The starting design is a 115-residue nanobody (VHH) set against a putative quinol monooxygenase from Geminicoccus, whose sequence here may be a single domain of the protein.

Target: MITITAIIRAKPGHEEEVHQALLLSGSEGSAHEPGTLGYHVGRAVEDPAVFTTYERFASRQAMDLHNATTGKRFFDAVGHLLDGAPTFAVCEEIWVK

Starting design: QVQLVESGGGLVQAGGSLRLSCAASGFLFFWSTAYWYRQAPGKEREWVAAINFNGGRIEYADSVKGRFTISRDNAKNTVYLQMNSLKPEDTAVYYCYVESQGKYWGQGTQVTVSA

The predicted pose of the binder on its target:
Amino acid sequence: MITITAIIRAKPGHEEEVHQALLLSGSEGSAHEPGTLGYHVGRAVEDPAVFTTYERFASRQAMDLHNATTGKRFFDAVGHLLDGAPTFAVCEEIWVK
Amino acid sequence: QVQLVESGGGLVQAGGSLRLSCAASGFLFFWSTAYWYRQAPGKEREWVAAINFNGGRIEYADSVKGRFTISRDNAKNTVYLQMNSLKPEDTAVYYCYVESQGKYWGQGTQVTVSA
Repeated sequence: MITITAIIRAKPGHEEEVHQALLLSGSEGSAHEPGTLGYHVGRAVEDPAVFTTYERFASRQAMDLHNATTGKRFFDAVGHLLDGAPTFAVCEEIWVK
Repeated sequence: QVQLVESGGGLVQAGGSLRLSCAASGFLFFWSTAYWYRQAPGKEREWVAAINFNGGRIEYADSVKGRFTISRDNAKNTVYLQMNSLKPEDTAVYYCYVESQGKYWGQGTQVTVSA
């Protein structure tokens, strides 16, 4: 099980565009990527420009497919509207309750 | 995992041009920040240029401003360094460096500028 945790910051005035693009990424992953097992999006309570993702993939191949398809579409749509690159980590799951 | 392979180095006369390429493998490349560094004989490795993930922020060392241009092609997972008006002091091994999940260095490509 491979995961991505990301922190994504929108440029001022572009928060809703980034919000909608993340929702689209989640819905496309669910509809078209059987190896994308989870896609969780949060918005920071104290900062409307900040979003988080927690993404779960069956394998590295599944993650690579997601990044090459849904991930690239997200980049093409709103990459220029981000305030810096996302901070992220690619992980193996160590503990799941 | 990111793998970086530089190419385009060589011997060139002063005033000439070279274009360096750094081919990355990995889908995370388009979220990365990419850099060029160089190391001349007997000197510390020094930063040359940087480009953020979408090309929106580009920075250069003062010694190369106006002569070098960093660019990226995310469709090809490649970073470029166009080096114009080369001087003998630009002689160095040039390294591609990418920050994403980790910190990744290429093996380097030699650039030699003759008088």

Numbering is sequential along each chain, with no antibody scheme applied. The binder sits on a largely hydrophobic patch of helix, loop and strand. In CDR1, F27 lies against target N67, L28 against F88, and F30 against G71, K72 and F75, while W31 reaches target F74, F75, L82, P86 and F88. In CDR2, F53 covers target F75, G79, G84 and A85, and N54 touches F75 and hydrogen-bonds to the G79 backbone. Q101 in CDR3 rests on the target's strand residues F88 and V90.

All structures and binding effects described here are computed predictions, not measurements. Each step applies script-chosen replacements to the best design so far, called the template.

Step 1 combines W to L at position 31 with F to Y at position 53, and the modelled interface deteriorates. Both original rings lie against target F75, but the variant cannot be placed with confidence. Leucine offers less surface than tryptophan and tyrosine adds a polar hydroxyl, so either could be responsible.

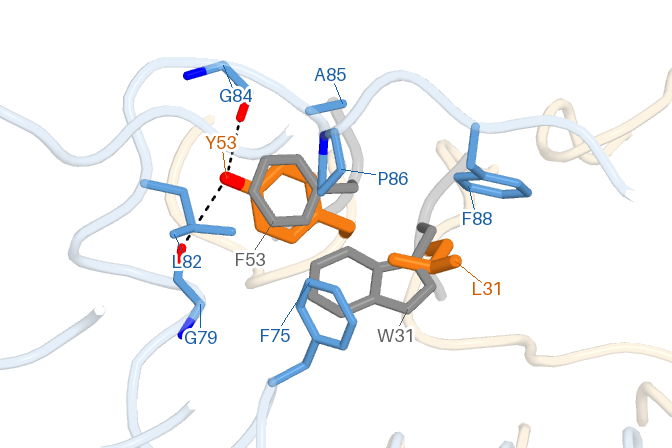
W to L at position 31 and F to Y at position 53 near target F75, G79 and F88, with old side chains gray, new ones orange and target residues blue. Only one of the repeated predictions is pictured each time, with dashes for its possible hydrogen bonds; the text counts only contacts that most of the models share.

Step 2 tries F to R at position 53, and predicted affinity decreases. The phenyl ring covers target F75, G79, G84 and A85, whereas the arginine variant has no reliable placement. These uncharged neighbours probably offer little compensation for burying a charge.

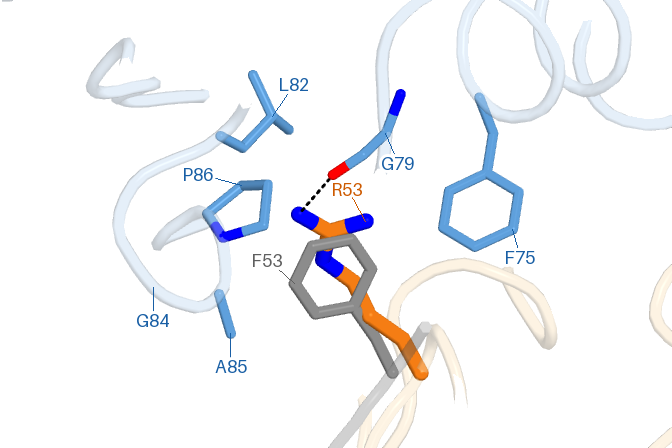
F to R at position 53, with target F75, G79, G84 and A85.

In step 3, F to L at position 53 is inferior by the score. Again the binding geometry becomes uncertain. Since leucine is also nonpolar, hydrophobicity alone seems insufficient: a flat ring may lie better against the backbone that the target's glycines leave exposed.

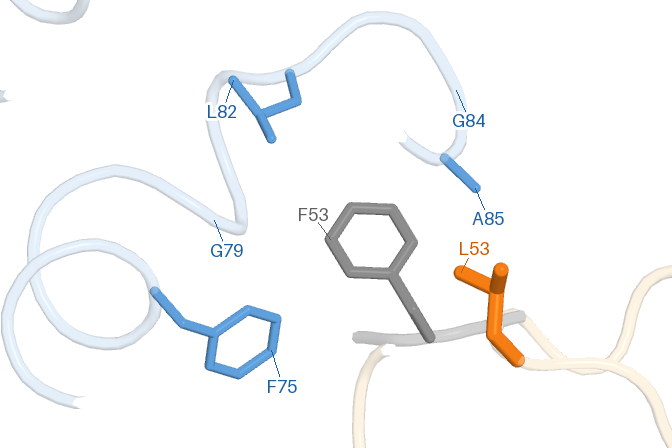
F to L at position 53, beside target F75, G79, G84 and A85.

Step 4 pairs L to Y at position 28 with F to N at position 30, and the predicted effect is negative. The original residues meet target F88 and the helix at G71, K72 and F75, respectively; no dependable arrangement emerges for the new ones. Added bulk at one site and added polarity at the other cannot be judged separately.

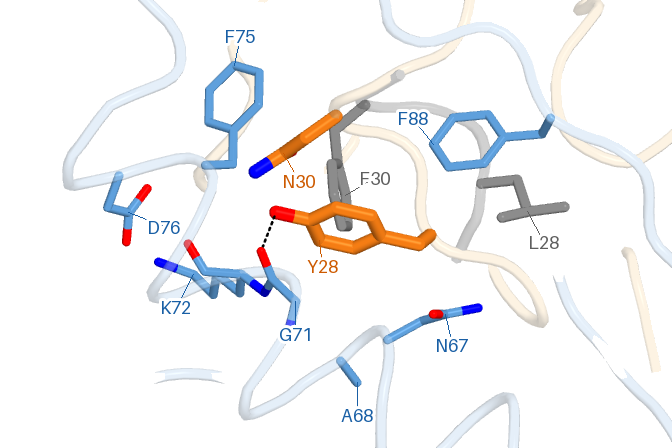
L to Y at position 28 and F to N at position 30, with target N67, G71, K72, F75 and F88.

With F to M at position 30 in step 5, the modelled interface improves. Methionine meets the same target residues, G71, K72 and F75, while binder N54 loses its hydrogen bond to the target's G79 backbone. The contacts do not explain the gain, although a flexible nonpolar chain may fit the helix more easily than a rigid ring. This variant becomes the template.

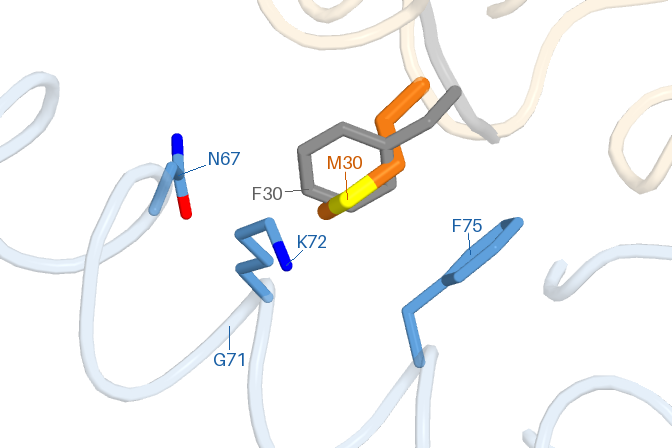
F to M at position 30, against target G71, K72 and F75.

Step 6 applies F to R at position 53 to the new template, and predicted affinity decreases sharply. The ring here contacts target F75, G84 and A85, and without it the complex is unresolved. As in step 2, a charged chain appears ill suited to this patch.

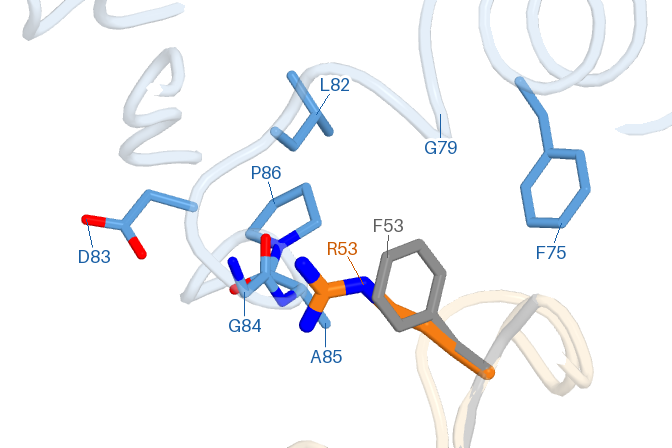
F to R at position 53, laid onto the earlier design's pose, with target F75, G84 and A85.

Step 7 introduces L to R at position 28, which is inferior by the score. Arginine keeps leucine's contacts with target N67 and F88, reaches I4, and adds a salt bridge to E55 and a hydrogen bond to N67. Those additions may not repay the cost of stripping water from a charged group and immobilizing a long chain.

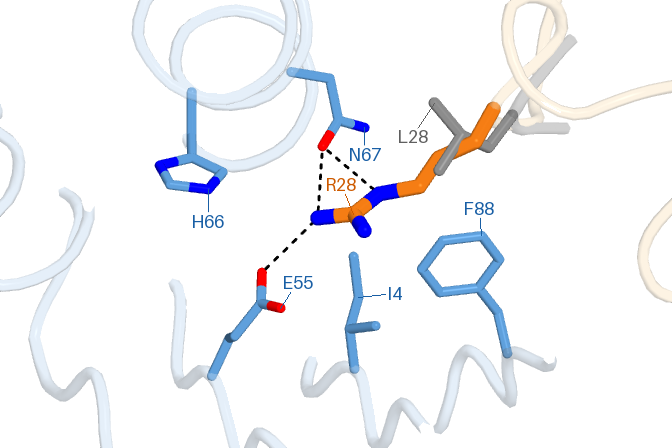
L to R at position 28, among target I4, E55, N67 and F88.

For L to I at position 28, in step 8, the predicted effect is positive. Isoleucine retains target F88 but gives up N67, and binder M30 loses contact with target K72. The gain comes despite these losses, perhaps because a β-branched hydrocarbon suits the loop conformation and the F88 ring. The template now carries I28 and M30.

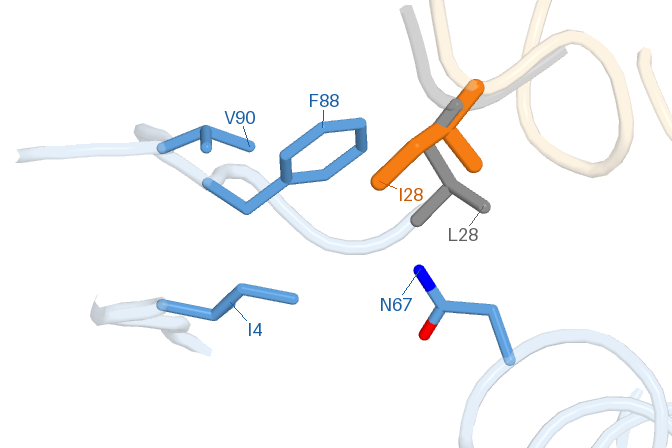
L to I at position 28, with target I4, N67, F88 and V90.

Step 9 returns to F to L at position 53, and the modelled interface deteriorates markedly. In this template the ring spans target F75, G79, G84 and A85; with leucine, no trustworthy pose is found. The CDR1 replacements do not appear to make the ring dispensable.

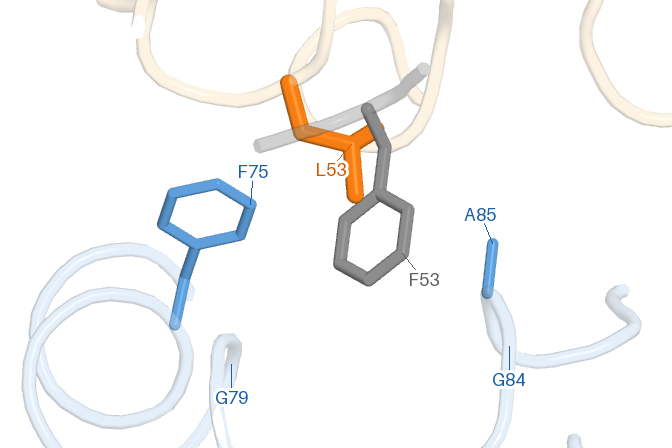
F to L at position 53, near target F75, G79, G84 and A85.

In step 10, I to T at position 28 has a strongly negative predicted effect. Packing against target F88 gives way to a hydrogen bond with N67, while binder M30 regains target K72. Threonine is β-branched too, so the result suggests that isoleucine's nonpolar bulk matters and that a hydrogen bond is a poor substitute.

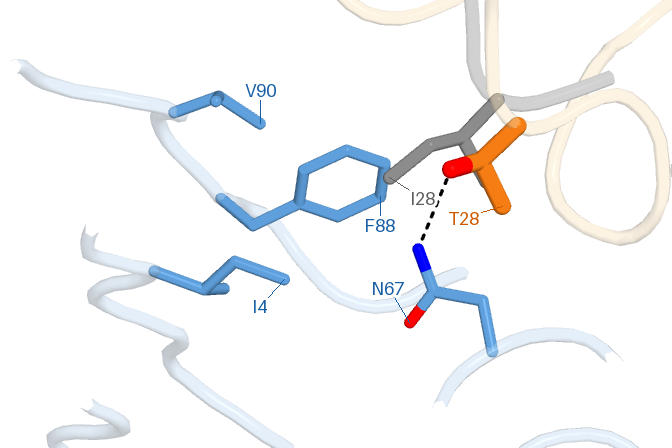
I to T at position 28, with target N67 and F88.

Step 11 makes W to L at position 31 on its own, and the variant is far inferior by the score. The indole bridges target F74, F75, L82, P86 and F88, whereas the leucine variant has no well-defined position. Leucine is probably too small to span this cluster of helix, loop and strand residues.

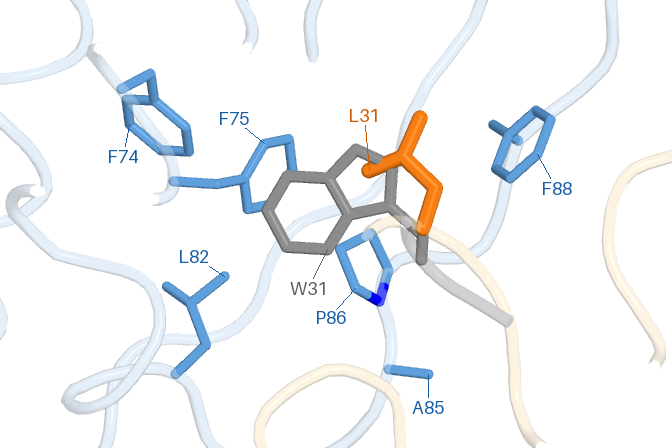
W to L at position 31, amid target F74, F75, L82, P86 and F88.

Step 12 places S to I at position 100 in CDR3, and predicted affinity decreases. Serine grazes target F88, but isoleucine makes no persistent contact, although binder M30 recovers target K72. The added hydrocarbon apparently finds no partner, and the contacts reveal little else about the decline.

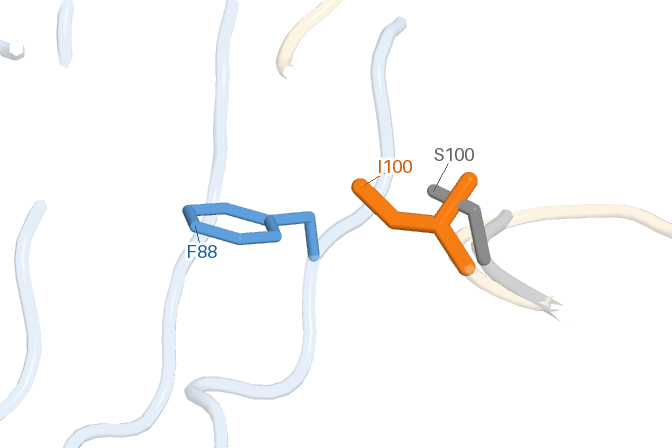
S to I at position 100, beside target F88.

Step 13 joins W to A at position 31 with Q to Y at position 101, and the modelled interface deteriorates severely. The indole's hydrophobic contacts and the glutamine's contact with target F88 give way to an uncertain complex. Step 11 makes loss of the indole a plausible cause, but the tyrosine's share is unknown.

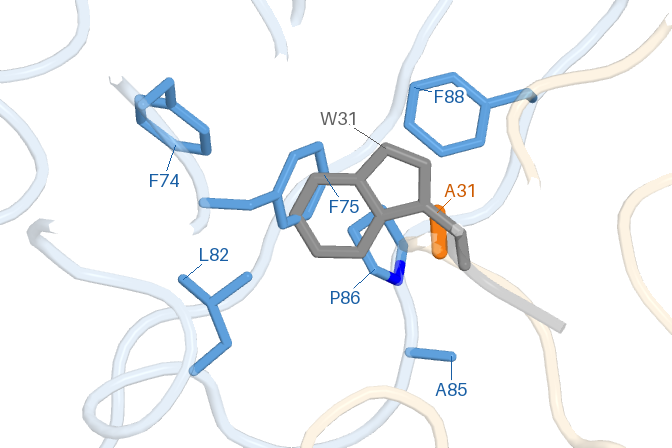
W to A at position 31, with target F74, F75, L82, P86 and F88.

In step 14, M to S at position 30 accompanies Q to V at position 101, and predicted affinity decreases steeply. Methionine lies on target G71 and F75 and glutamine on F88, but the variant cannot be positioned reliably. Both new side chains are shorter and may fail to reach these partners; neither is tested alone.

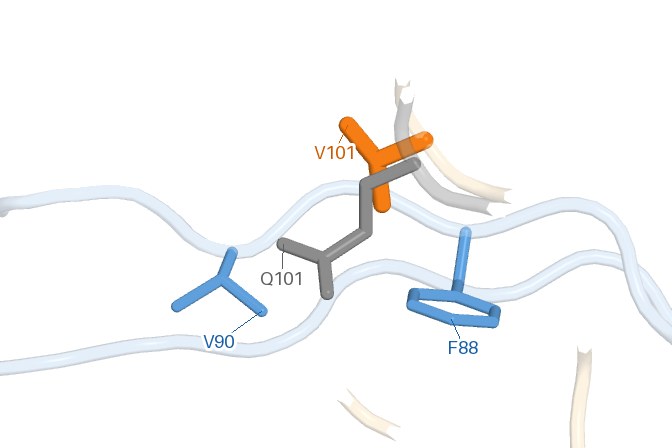
Q to V at position 101, laid onto the earlier design's pose, with target F88 and V90.

Step 15 makes F to H at position 53 and S to T at position 100, with a large negative predicted effect. The template's ring contacts around target F75 and light touch on F88 are succeeded by no credible pose. Histidine's smaller, more polar ring may cover the patch poorly, though threonine could also contribute.

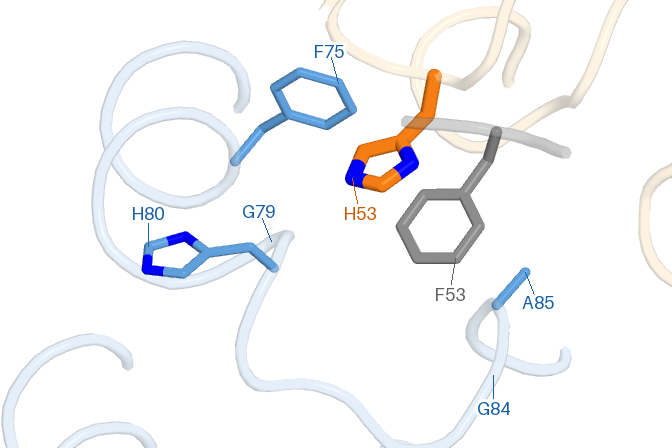
F to H at position 53, near target F75, G79, G84 and A85.

Step 16, N to S at position 54 with S to K at position 100, is inferior by the score. Asparagine skims target F75, G79 and H80, and serine only the first two. Lysine lies against target F88 and hydrogen-bonds to the P86 backbone, while binder M30 and W31 gain target K72 and A85, respectively. These gains leave the decline unexplained, and it cannot be assigned to either replacement.

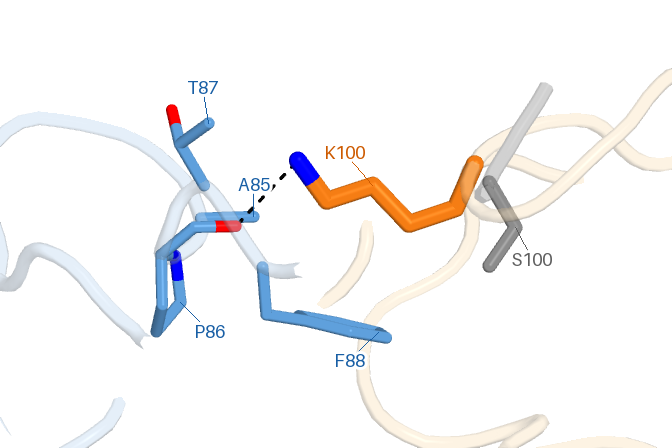
S to K at position 100, with target P86 and F88.

Step 17 couples N to V at position 54 with S to F at position 100, and the modelled interface deteriorates substantially. Like asparagine, valine only brushes target F75, G79 and H80. Phenylalanine settles against target F88, whose backbone gains a hydrogen bond from binder Q101. The contacts again fail to account for the outcome, although an unfavorable effect of bulk at position 100 would agree with steps 12 and 16.

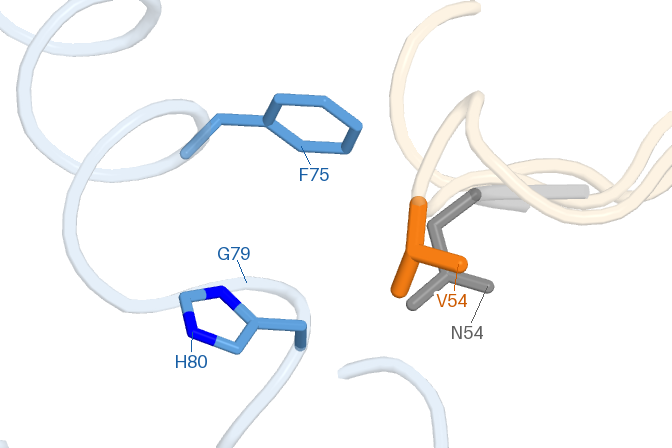
N to V at position 54, beside target F75, G79 and H80.

Step 18 makes N to L at position 54 and R to K at position 57, and predicted affinity increases. Leucine sits firmly against target G79 and H80, where asparagine is marginal, and binder M30 and W31 gain target K72 and G79, respectively. Neither residue at position 57 holds a lasting contact. Leucine's nonpolar reach, longer than valine's, is a plausible explanation, but its contribution is not isolated. Both replacements enter the template.

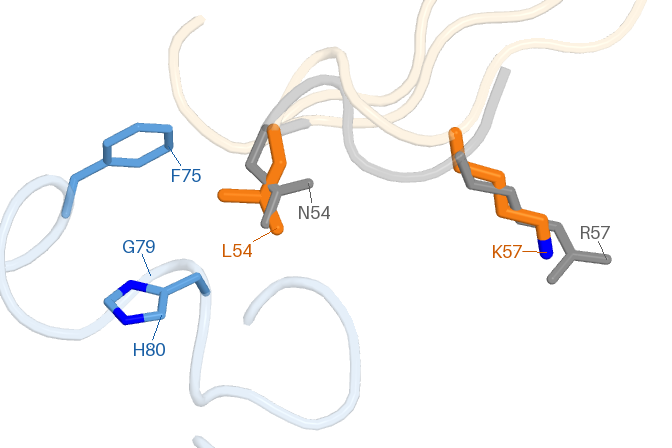
N to L at position 54 and R to K at position 57, with target F75, G79 and H80.

This template is the best design overall, carrying I28, M30, L54 and K57. It is far superior to the starting design by the score, and its predicted interface is moderately confident.

Final design: QVQLVESGGGLVQAGGSLRLSCAASGFIFMWSTAYWYRQAPGKEREWVAAINFLGGKIEYADSVKGRFTISRDNAKNTVYLQMNSLKPEDTAVYYCYVESQGKYWGQGTQVTVSA

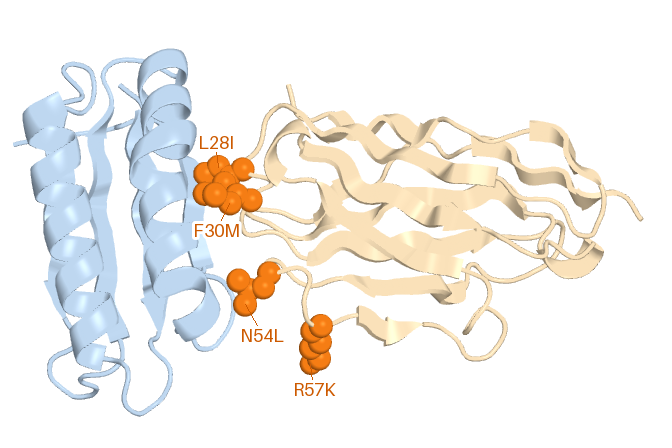
The whole final complex, with the target pale blue, the binder pale orange and side chains that differ from the start shown as orange spheres.

For this target, the predictions favor well-fitted nonpolar packing around its F75 and F88. Two binder aromatics appear to carry the interface: W31, spanning target F74, F75, G79, L82, P86 and F88, and F53, covering target F75, G84 and A85. Around them, the preferred residues are a β-branched hydrophobe, isoleucine, at position 28 against target F88, and flexible methionine at position 30 along target G71, K72 and F75. Leucine at position 54 against target G79 and H80 is supported only together with K57. In CDR3, the best design keeps a small serine at position 100 and Q101 on target F88 and V90, although the evidence there comes mostly from paired replacements.

The predictions disfavor shrinking W31, exchanging F53 for an aliphatic or charged residue, placing arginine or threonine at position 28, and enlarging position 100. Extra hydrogen bonds or a salt bridge are no reason in themselves to keep a replacement, since every variant that gains one here is predicted to bind less well than its template.